Scientist: How does a nanobody grip a surface where hydrophobic side chains lie among charged ones, covering the former without leaving the latter short of partners? Our target is a NIPSNAP domain-containing protein from an unclassified Candidatus Bathyarchaeota archaeon.

The target sequence is: MIYLVIIEKLTPQGRKDFKKVLEWQKRFDEWLMSHGATWKSVRHFVAEVGEPAYETWLEYPNYTAIDEDEERSKKFAQDPEFLELISPMGEWFQRVNSRIVKEI

The starting nanobody is: QVQLQESGGGLVQPGGSLRLSCAASGSNFKILATGWYRQVPGKERELVATISSDGNTDFADSARGRFTISRGNAKNTVYLQMNNLKPEDTAVYYCWSAFWDSYPSYTWGQGTQVTVSS

Colleague: The structures are models, and every effect on binding is a computed estimate, untested by experiment. Numbering runs sequentially along each chain, without an antibody scheme. We compare each variant with the reference, which is the starting design until a variant outranks it.

Scientist: What does leucine 32 to valine do in the binder's CDR1?

Colleague: It ranks worse. Leucine rests against the target's Ala77, and the shorter, branched valine may not reach as well. The variant has no reliable modelled placement, so that is only an inference.

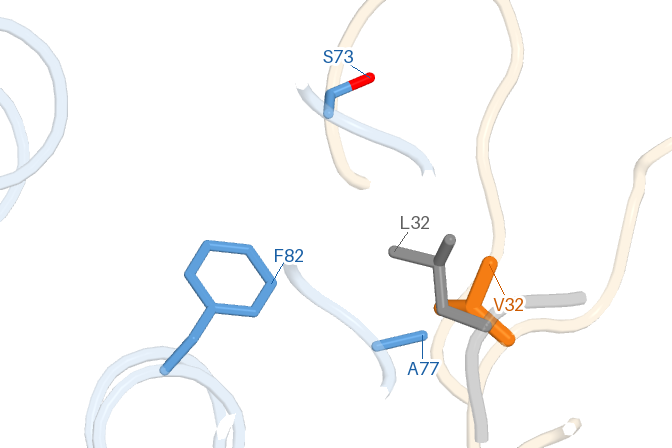
Leucine 32 to valine near target Ser73, Ala77 and Phe82, with the old side chain gray, the new one orange and target residues blue. These views use one predicted model apiece and draw its polar contacts as dashes; the discussion ignores those that don't recur across predictions.

Scientist: And proline 104 to histidine with serine 105 to threonine, in CDR3?

Colleague: Predicted binding is far weaker. Pro104 lies against the target's Phe28 and Phe82, while its backbone and Ser105 hydrogen-bond to target Arg95. Losing proline's rigidity could disturb this arrangement, but the new complex is uncertain and neither substitution is isolated.

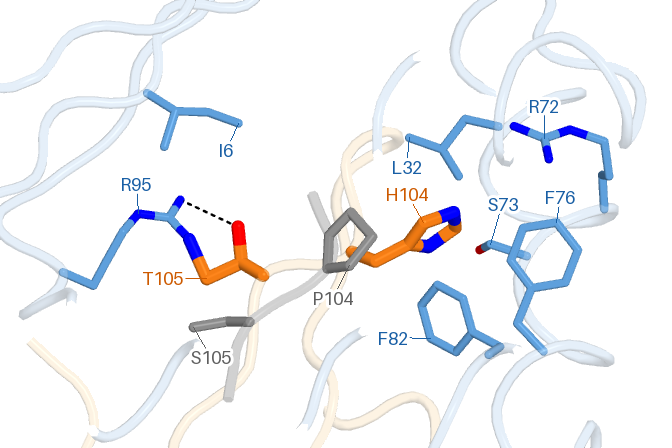
Proline 104 to histidine and serine 105 to threonine, with target Phe82 and Arg95.

Scientist: What about serine 52 to asparagine in CDR2, with tyrosine 103 to aspartate in CDR3?

Colleague: That ranks far worse, with no dependable binding orientation. Ser52 only grazes the target's Ala77, whereas Tyr103 nestles among its Ile6, Phe28, Thr56 and Leu58. Burying a charge in that largely hydrophobic pocket is probably costly, though the asparagine may contribute.

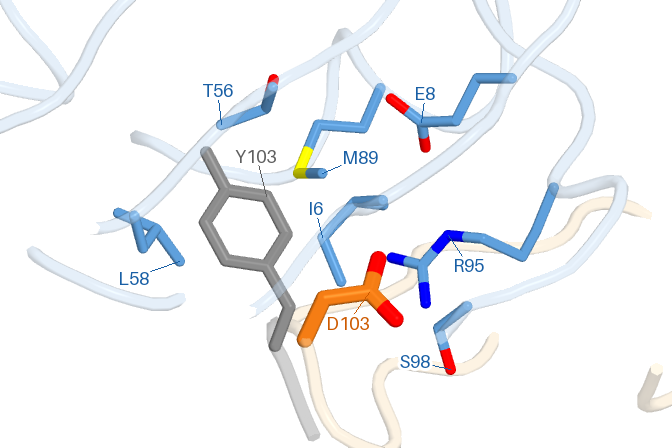
Tyrosine 103 to aspartate, overlaid on the earlier design's pose, with target Ile6, Thr56 and Leu58.

Scientist: Suppose we combine threonine 34 to serine, phenylalanine 99 to tyrosine and tyrosine 106 to proline?

Colleague: Predicted binding is much weaker. Of the original residues, only Tyr106 makes steady contact, covering the target's Ile86, Ser87, Met89 and Gly90. Proline removes the aromatic ring and constrains the backbone, making it a plausible cause, but the models settle on no trustworthy complex.

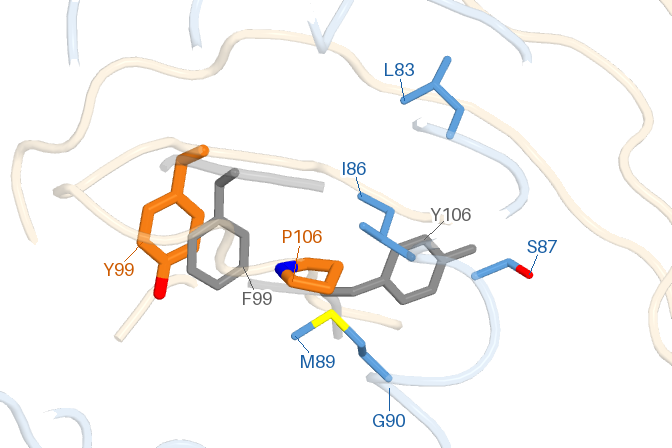
Tyrosine 106 to proline and phenylalanine 99 to tyrosine, with target Ile86, Ser87, Met89 and Gly90.

Scientist: How does tyrosine 103 to phenylalanine fare?

Colleague: It ranks worse. Both rings meet the same target residues, Ile6, Phe28, Thr56 and Leu58, so the contacts don't explain what the missing hydroxyl contributes.

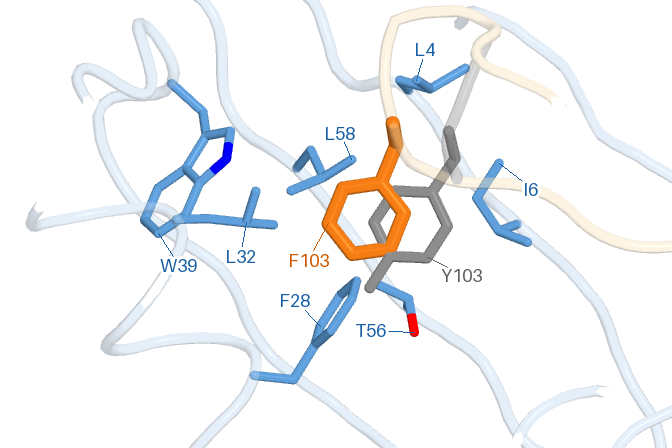
Tyrosine 103 to phenylalanine, with target Ile6, Phe28, Thr56 and Leu58.

Scientist: And tyrosine 106 to phenylalanine?

Colleague: Predicted binding is stronger, and this becomes the reference. The ring stays against the target's Ile86 and Ser87, gives up Met89, and the main chain now hydrogen-bonds to that of target Gly90. Dropping the hydroxyl may let the residue sit more comfortably along this helix.

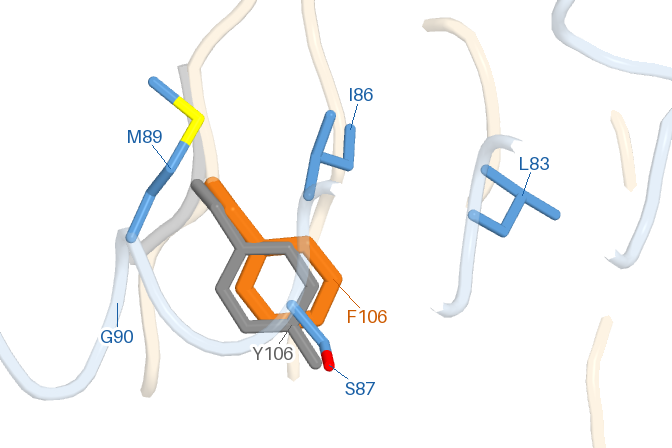
Tyrosine 106 to phenylalanine, with target Ile86, Ser87, Met89 and Gly90.

Scientist: What follows from phenylalanine 106 to leucine?

Colleague: The variant ranks worse, so Phe106 stays. Leucine still touches the target's Ile86, Ser87 and Gly90, and binder Trp108 gains contact with target Glu91, but the backbone hydrogen bond disappears. A flat ring seems to suit this surface better than a branched chain.

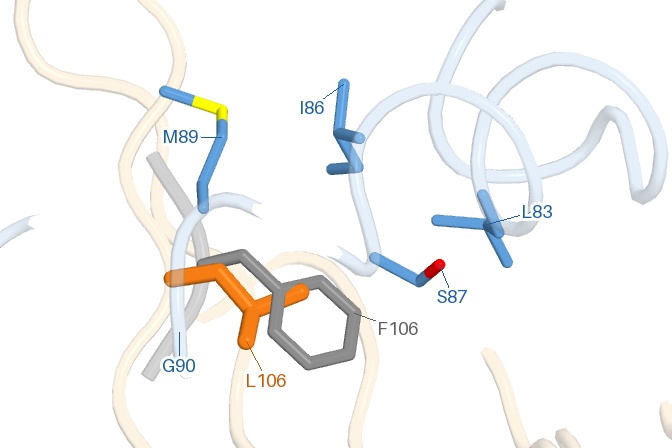
Phenylalanine 106 to leucine, with target Ile86, Ser87 and Gly90.

Scientist: What about serine 105 to glycine?

Colleague: Predicted binding is essentially unchanged, and we keep the reference. Serine's hydrogen bond to target Arg95 goes, and glycine only brushes the surface. New contacts may compensate: the binder's Phe99 and Tyr103 backbone engage Arg95, and Pro104 meets target Ile86.

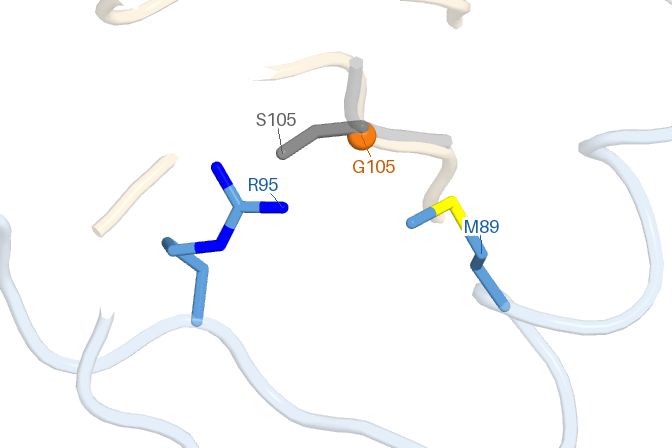
Serine 105 to glycine, with target Met89 and Arg95.

Scientist: And phenylalanine 99 to tyrosine together with tyrosine 103 to valine?

Colleague: The pair ranks better and is carried forward. Position 99 has no consistent target contact either way. Valine keeps the target's Ile6 and Phe28 but loses Thr56, Leu58 and Met89. Meanwhile, binder Ser52, Asp101 and Ser102 settle against target Gln78, Arg95 and Ile6, respectively. Those shifts may offset the emptier pocket, but neither substitution can claim the gain alone.

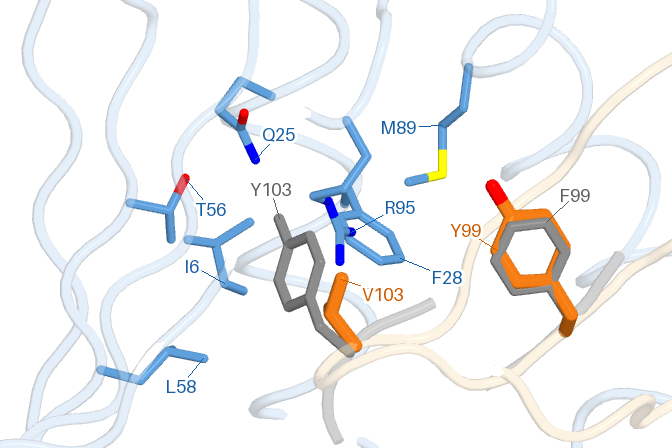
Tyrosine 103 to valine and phenylalanine 99 to tyrosine, with target Ile6, Phe28, Thr56 and Leu58.

Scientist: How about leucine 32 to asparagine, serine 102 to arginine and phenylalanine 106 to glycine?

Colleague: Predicted binding is weaker. Arg102 preserves serine's contacts with the target's Leu4, Ile6 and Ser98. However, Asn32 retains only target Lys74, losing Ser73 and Ala77, and Gly106 scarcely reaches target Ile86. The salt bridge from binder Arg45 to target Glu91 also goes. Stripping away hydrophobic cover is a likely explanation, though the effects are entangled.

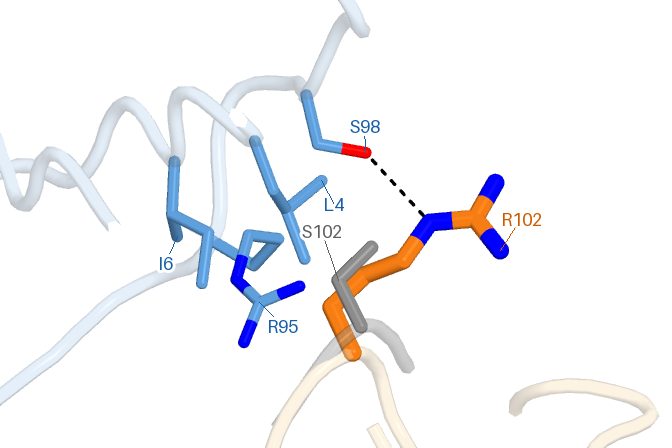
Serine 102 to arginine, with target Leu4, Ile6 and Ser98.

Scientist: What does lysine 30 to arginine do in CDR1?

Colleague: It ranks far worse. Arginine preserves lysine's salt bridge to the target's Glu70 and adds hydrogen bonds to that residue's backbone and to Ser73. It also presses against the target's positively charged Lys74, while binder Leu32 loses Ser73 and Lys74. The bulkier group may disturb its neighbours, so extra hydrogen bonds need not help.

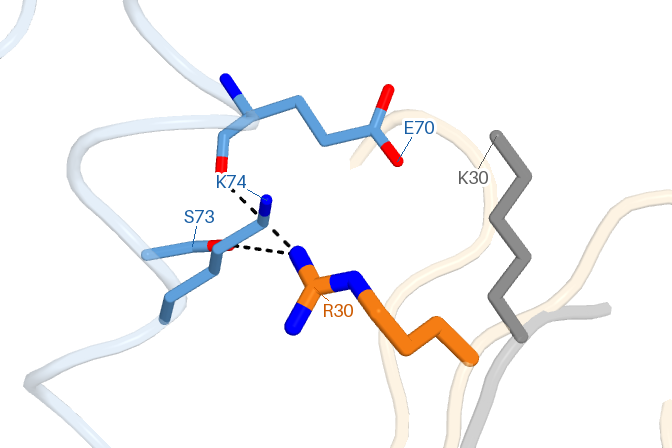
Lysine 30 to arginine, with target Glu70, Ser73 and Lys74.

Scientist: And lysine 30 to asparagine with serine 102 to alanine?

Colleague: Together they weaken predicted binding. Asn30 offers target Glu70 a neutral hydrogen bond in place of a salt bridge. Ala102 still touches the target's Leu4 and Ile6 but lacks the hydrogen bond to its Ser98. Either loss could matter.

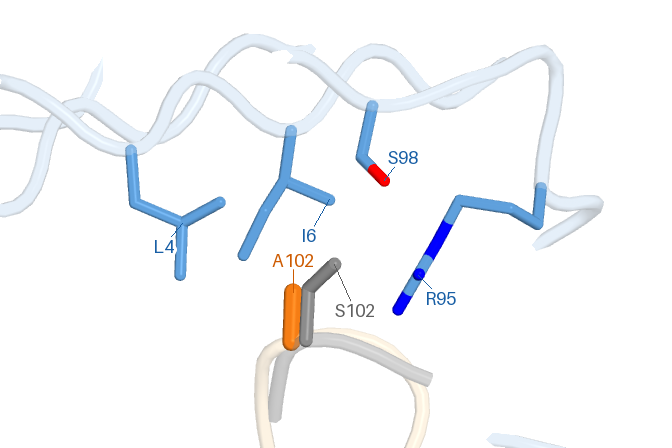
Serine 102 to alanine, with target Leu4, Ile6 and Ser98.

Scientist: In CDR2, what about serine 52 to tryptophan with asparagine 56 to alanine?

Colleague: That variant ranks far worse. Serine touches only target Gln78, while tryptophan spreads across Ala77, Gln78, Pro80 and Leu83. But Ala56 cannot keep asparagine's hydrogen bond to Gln78, and binder Lys30 loses contact with target Glu70 and lies near the like charge of Lys74. The large ring may be nudging the nanobody out of position.

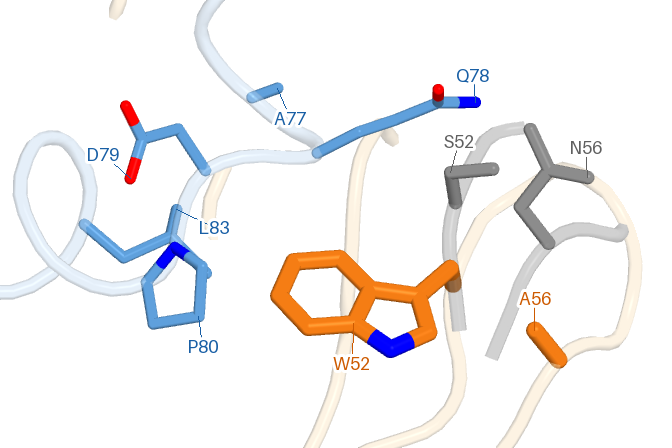
Serine 52 to tryptophan and asparagine 56 to alanine, with target Ala77, Gln78, Pro80 and Leu83.

Scientist: What does serine 105 to glycine do in the current reference?

Colleague: Here it ranks worse. The serine's hydrogen bond to target Arg95 is lost again. The binder's Pro104 backbone gains a bond to Arg95, but Asp101 loses one, and Ser102 releases the target's Ile6 and Ser98. Glycine's effect appears to depend on the surrounding loop.

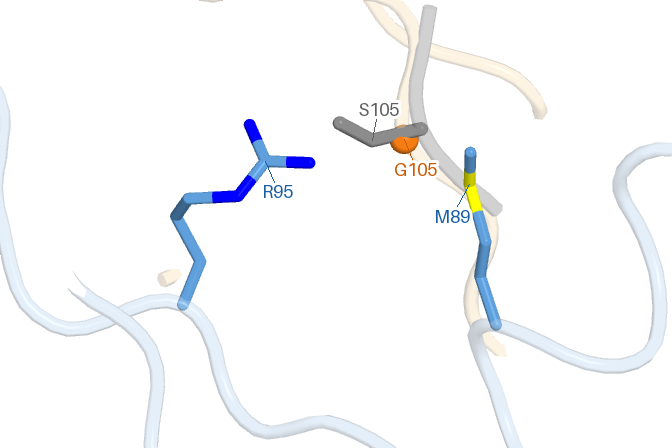
Serine 105 to glycine, with target Met89 and Arg95.

Scientist: And alanine 98 to valine, valine 103 to tyrosine and serine 105 to glycine, all in CDR3?

Colleague: Predicted binding is far stronger, giving a new reference. Where alanine skims the target's Leu83 and Ile86, Val98 sits against its Ala77 and Phe82. Tyr103 reaches target Leu58 as well as Ile6 and Phe28, and its backbone hydrogen-bonds to Arg95, which Gly105 hardly contacts. Binder Tyr99 also meets Arg95, while Thr50 and Asn56 gain hydrogen bonds to target Gln78. Since glycine alone ranks worse, the gain seems to need one or both larger side chains, perhaps for fuller hydrophobic packing.

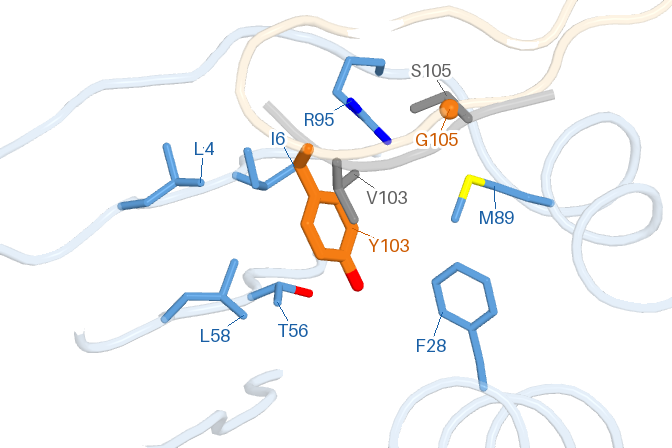
Valine 103 to tyrosine and serine 105 to glycine, with target Ile6, Phe28, Leu58 and Arg95.

Scientist: How does lysine 30 to arginine fare in this setting?

Colleague: It ranks worse. Both residues lie against target Glu70 and form a salt bridge with it, so the contacts leave the preference for lysine unexplained.

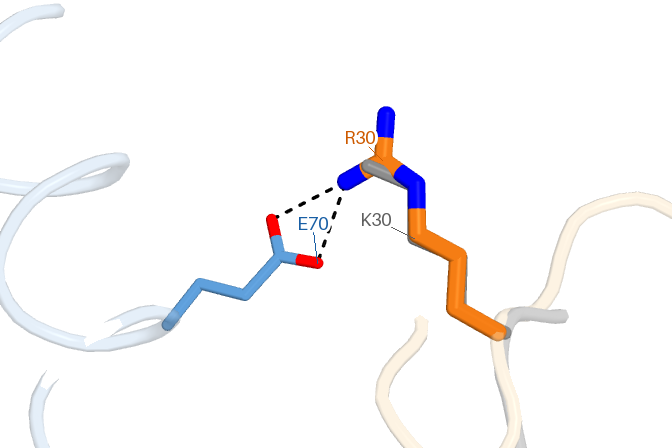
Lysine 30 to arginine, with target Glu70.

Scientist: What about tryptophan 100 to lysine in CDR3?

Colleague: Predicted binding becomes far weaker. Tryptophan covers the target's Asp69, Glu70 and Ser73 and hydrogen-bonds to Glu70. Lysine loses Asp69, bonds to Ser73 instead, and forms no salt bridge despite the nearby acids. Binder Lys30 also loses its bridge to Glu70. The broad indole seems to provide a fit that positive charge cannot replace.

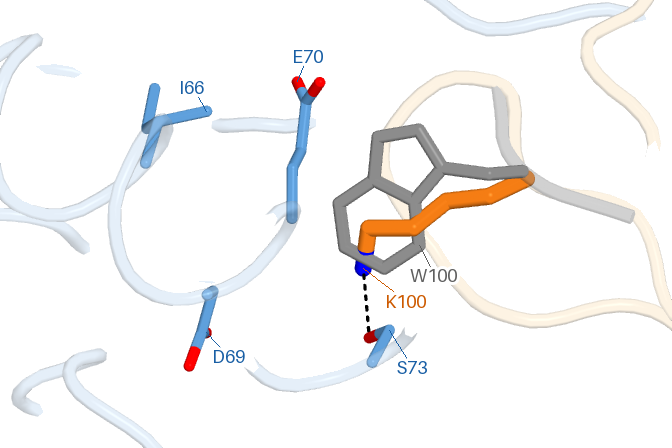
Tryptophan 100 to lysine, with target Asp69, Glu70 and Ser73.

Scientist: And tyrosine 103 to leucine with glycine 105 to tyrosine?

Colleague: This combination ranks worse. Tyr105 reaches much further than glycine, touching the target's Met89 and hydrogen-bonding to its Glu8 and Arg95. Leu103, however, keeps only target Ile6, and binder Val98 loses target Phe82. The added contacts apparently don't repay those losses.

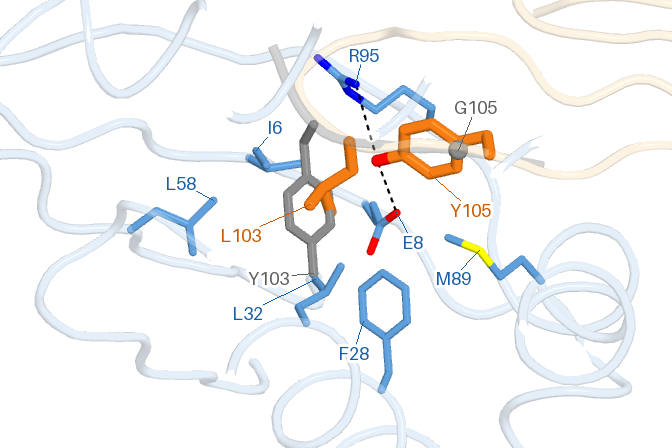
Tyrosine 103 to leucine and glycine 105 to tyrosine, with target Ile6, Glu8, Phe28, Met89 and Arg95.

Scientist: What happens with serine 53 to alanine, aspartate 101 to asparagine and tyrosine 103 to phenylalanine?

Colleague: The variant ranks far worse. Position 53 stays clear of the target, and Phe103 keeps tyrosine's contacts while adding the target's Leu32. Asn101 trades the salt bridge with target Arg95 for a neutral hydrogen bond and loses the backbone bond to target Ser98. The missing charge probably hurts, but Phe103 alone ranks worse in the starting design and may share the cost.

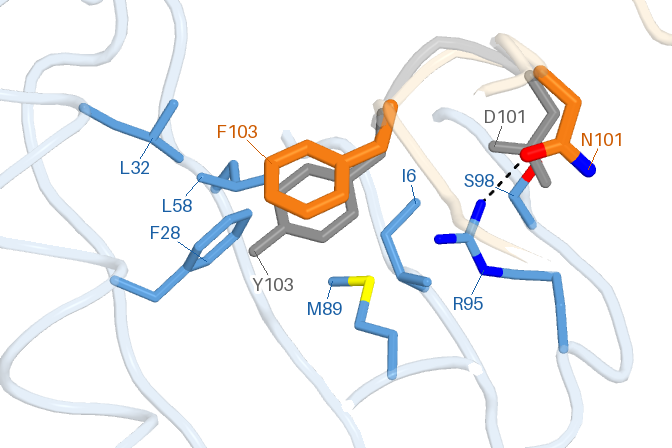
Tyrosine 103 to phenylalanine and aspartate 101 to asparagine, with target Ile6, Phe28, Leu58 and Arg95.

Scientist: Which design comes out on top?

Colleague: The one carrying alanine 98 to valine, phenylalanine 99 to tyrosine, serine 105 to glycine and tyrosine 106 to phenylalanine, with Tyr103 restored. It ranks far better than the start, and its interface is modelled with confidence.

Its sequence is: QVQLQESGGGLVQPGGSLRLSCAASGSNFKILATGWYRQVPGKERELVATISSDGNTDFADSARGRFTISRGNAKNTVYLQMNNLKPEDTAVYYCWSVYWDSYPGFTWGQGTQVTVSS

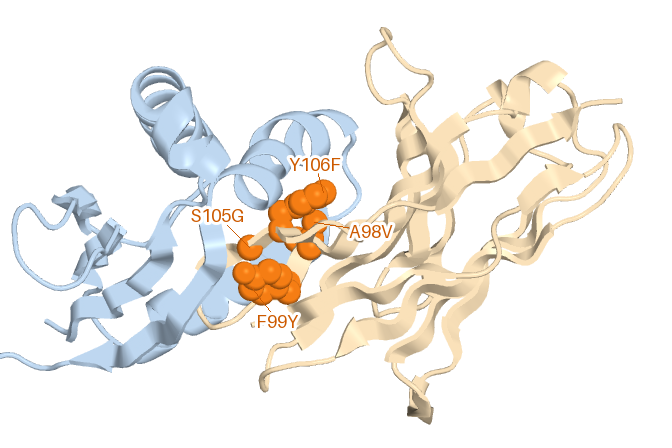
The whole final complex, with the target pale blue, the binder pale orange and side chains that differ from the start as orange spheres.

Scientist: So what does this target want from a binder?

Colleague: The predictions favor a CDR3 that lays hydrophobic side chains across the target's helices and strands. Binder position 103 occupies the pocket of Ile6, Phe28 and Leu58, where tyrosine outranks phenylalanine and valine works in one combination. Phe106 suits the target's Ile86 and Ser87, Trp100 covers its Asp69, Glu70 and Ser73, and Val98, in the winning combination, meets its Ala77 and Phe82.

Around that core, they favor binder Lys30 paired with target Glu70, Asp101 paired with Arg95, Leu32 against the helix bearing Lys74, and small polar CDR2 residues beside Gln78. Pro104 looks worth keeping, while Gly105 depends on its neighbours.

They disfavor arginine at binder position 30, valine at 32, lysine at 100 and leucine at 106. On the weaker evidence of combined substitutions, also avoid burying a charge at 103, neutralizing 101, putting a large ring at 52, or using proline or glycine at 106.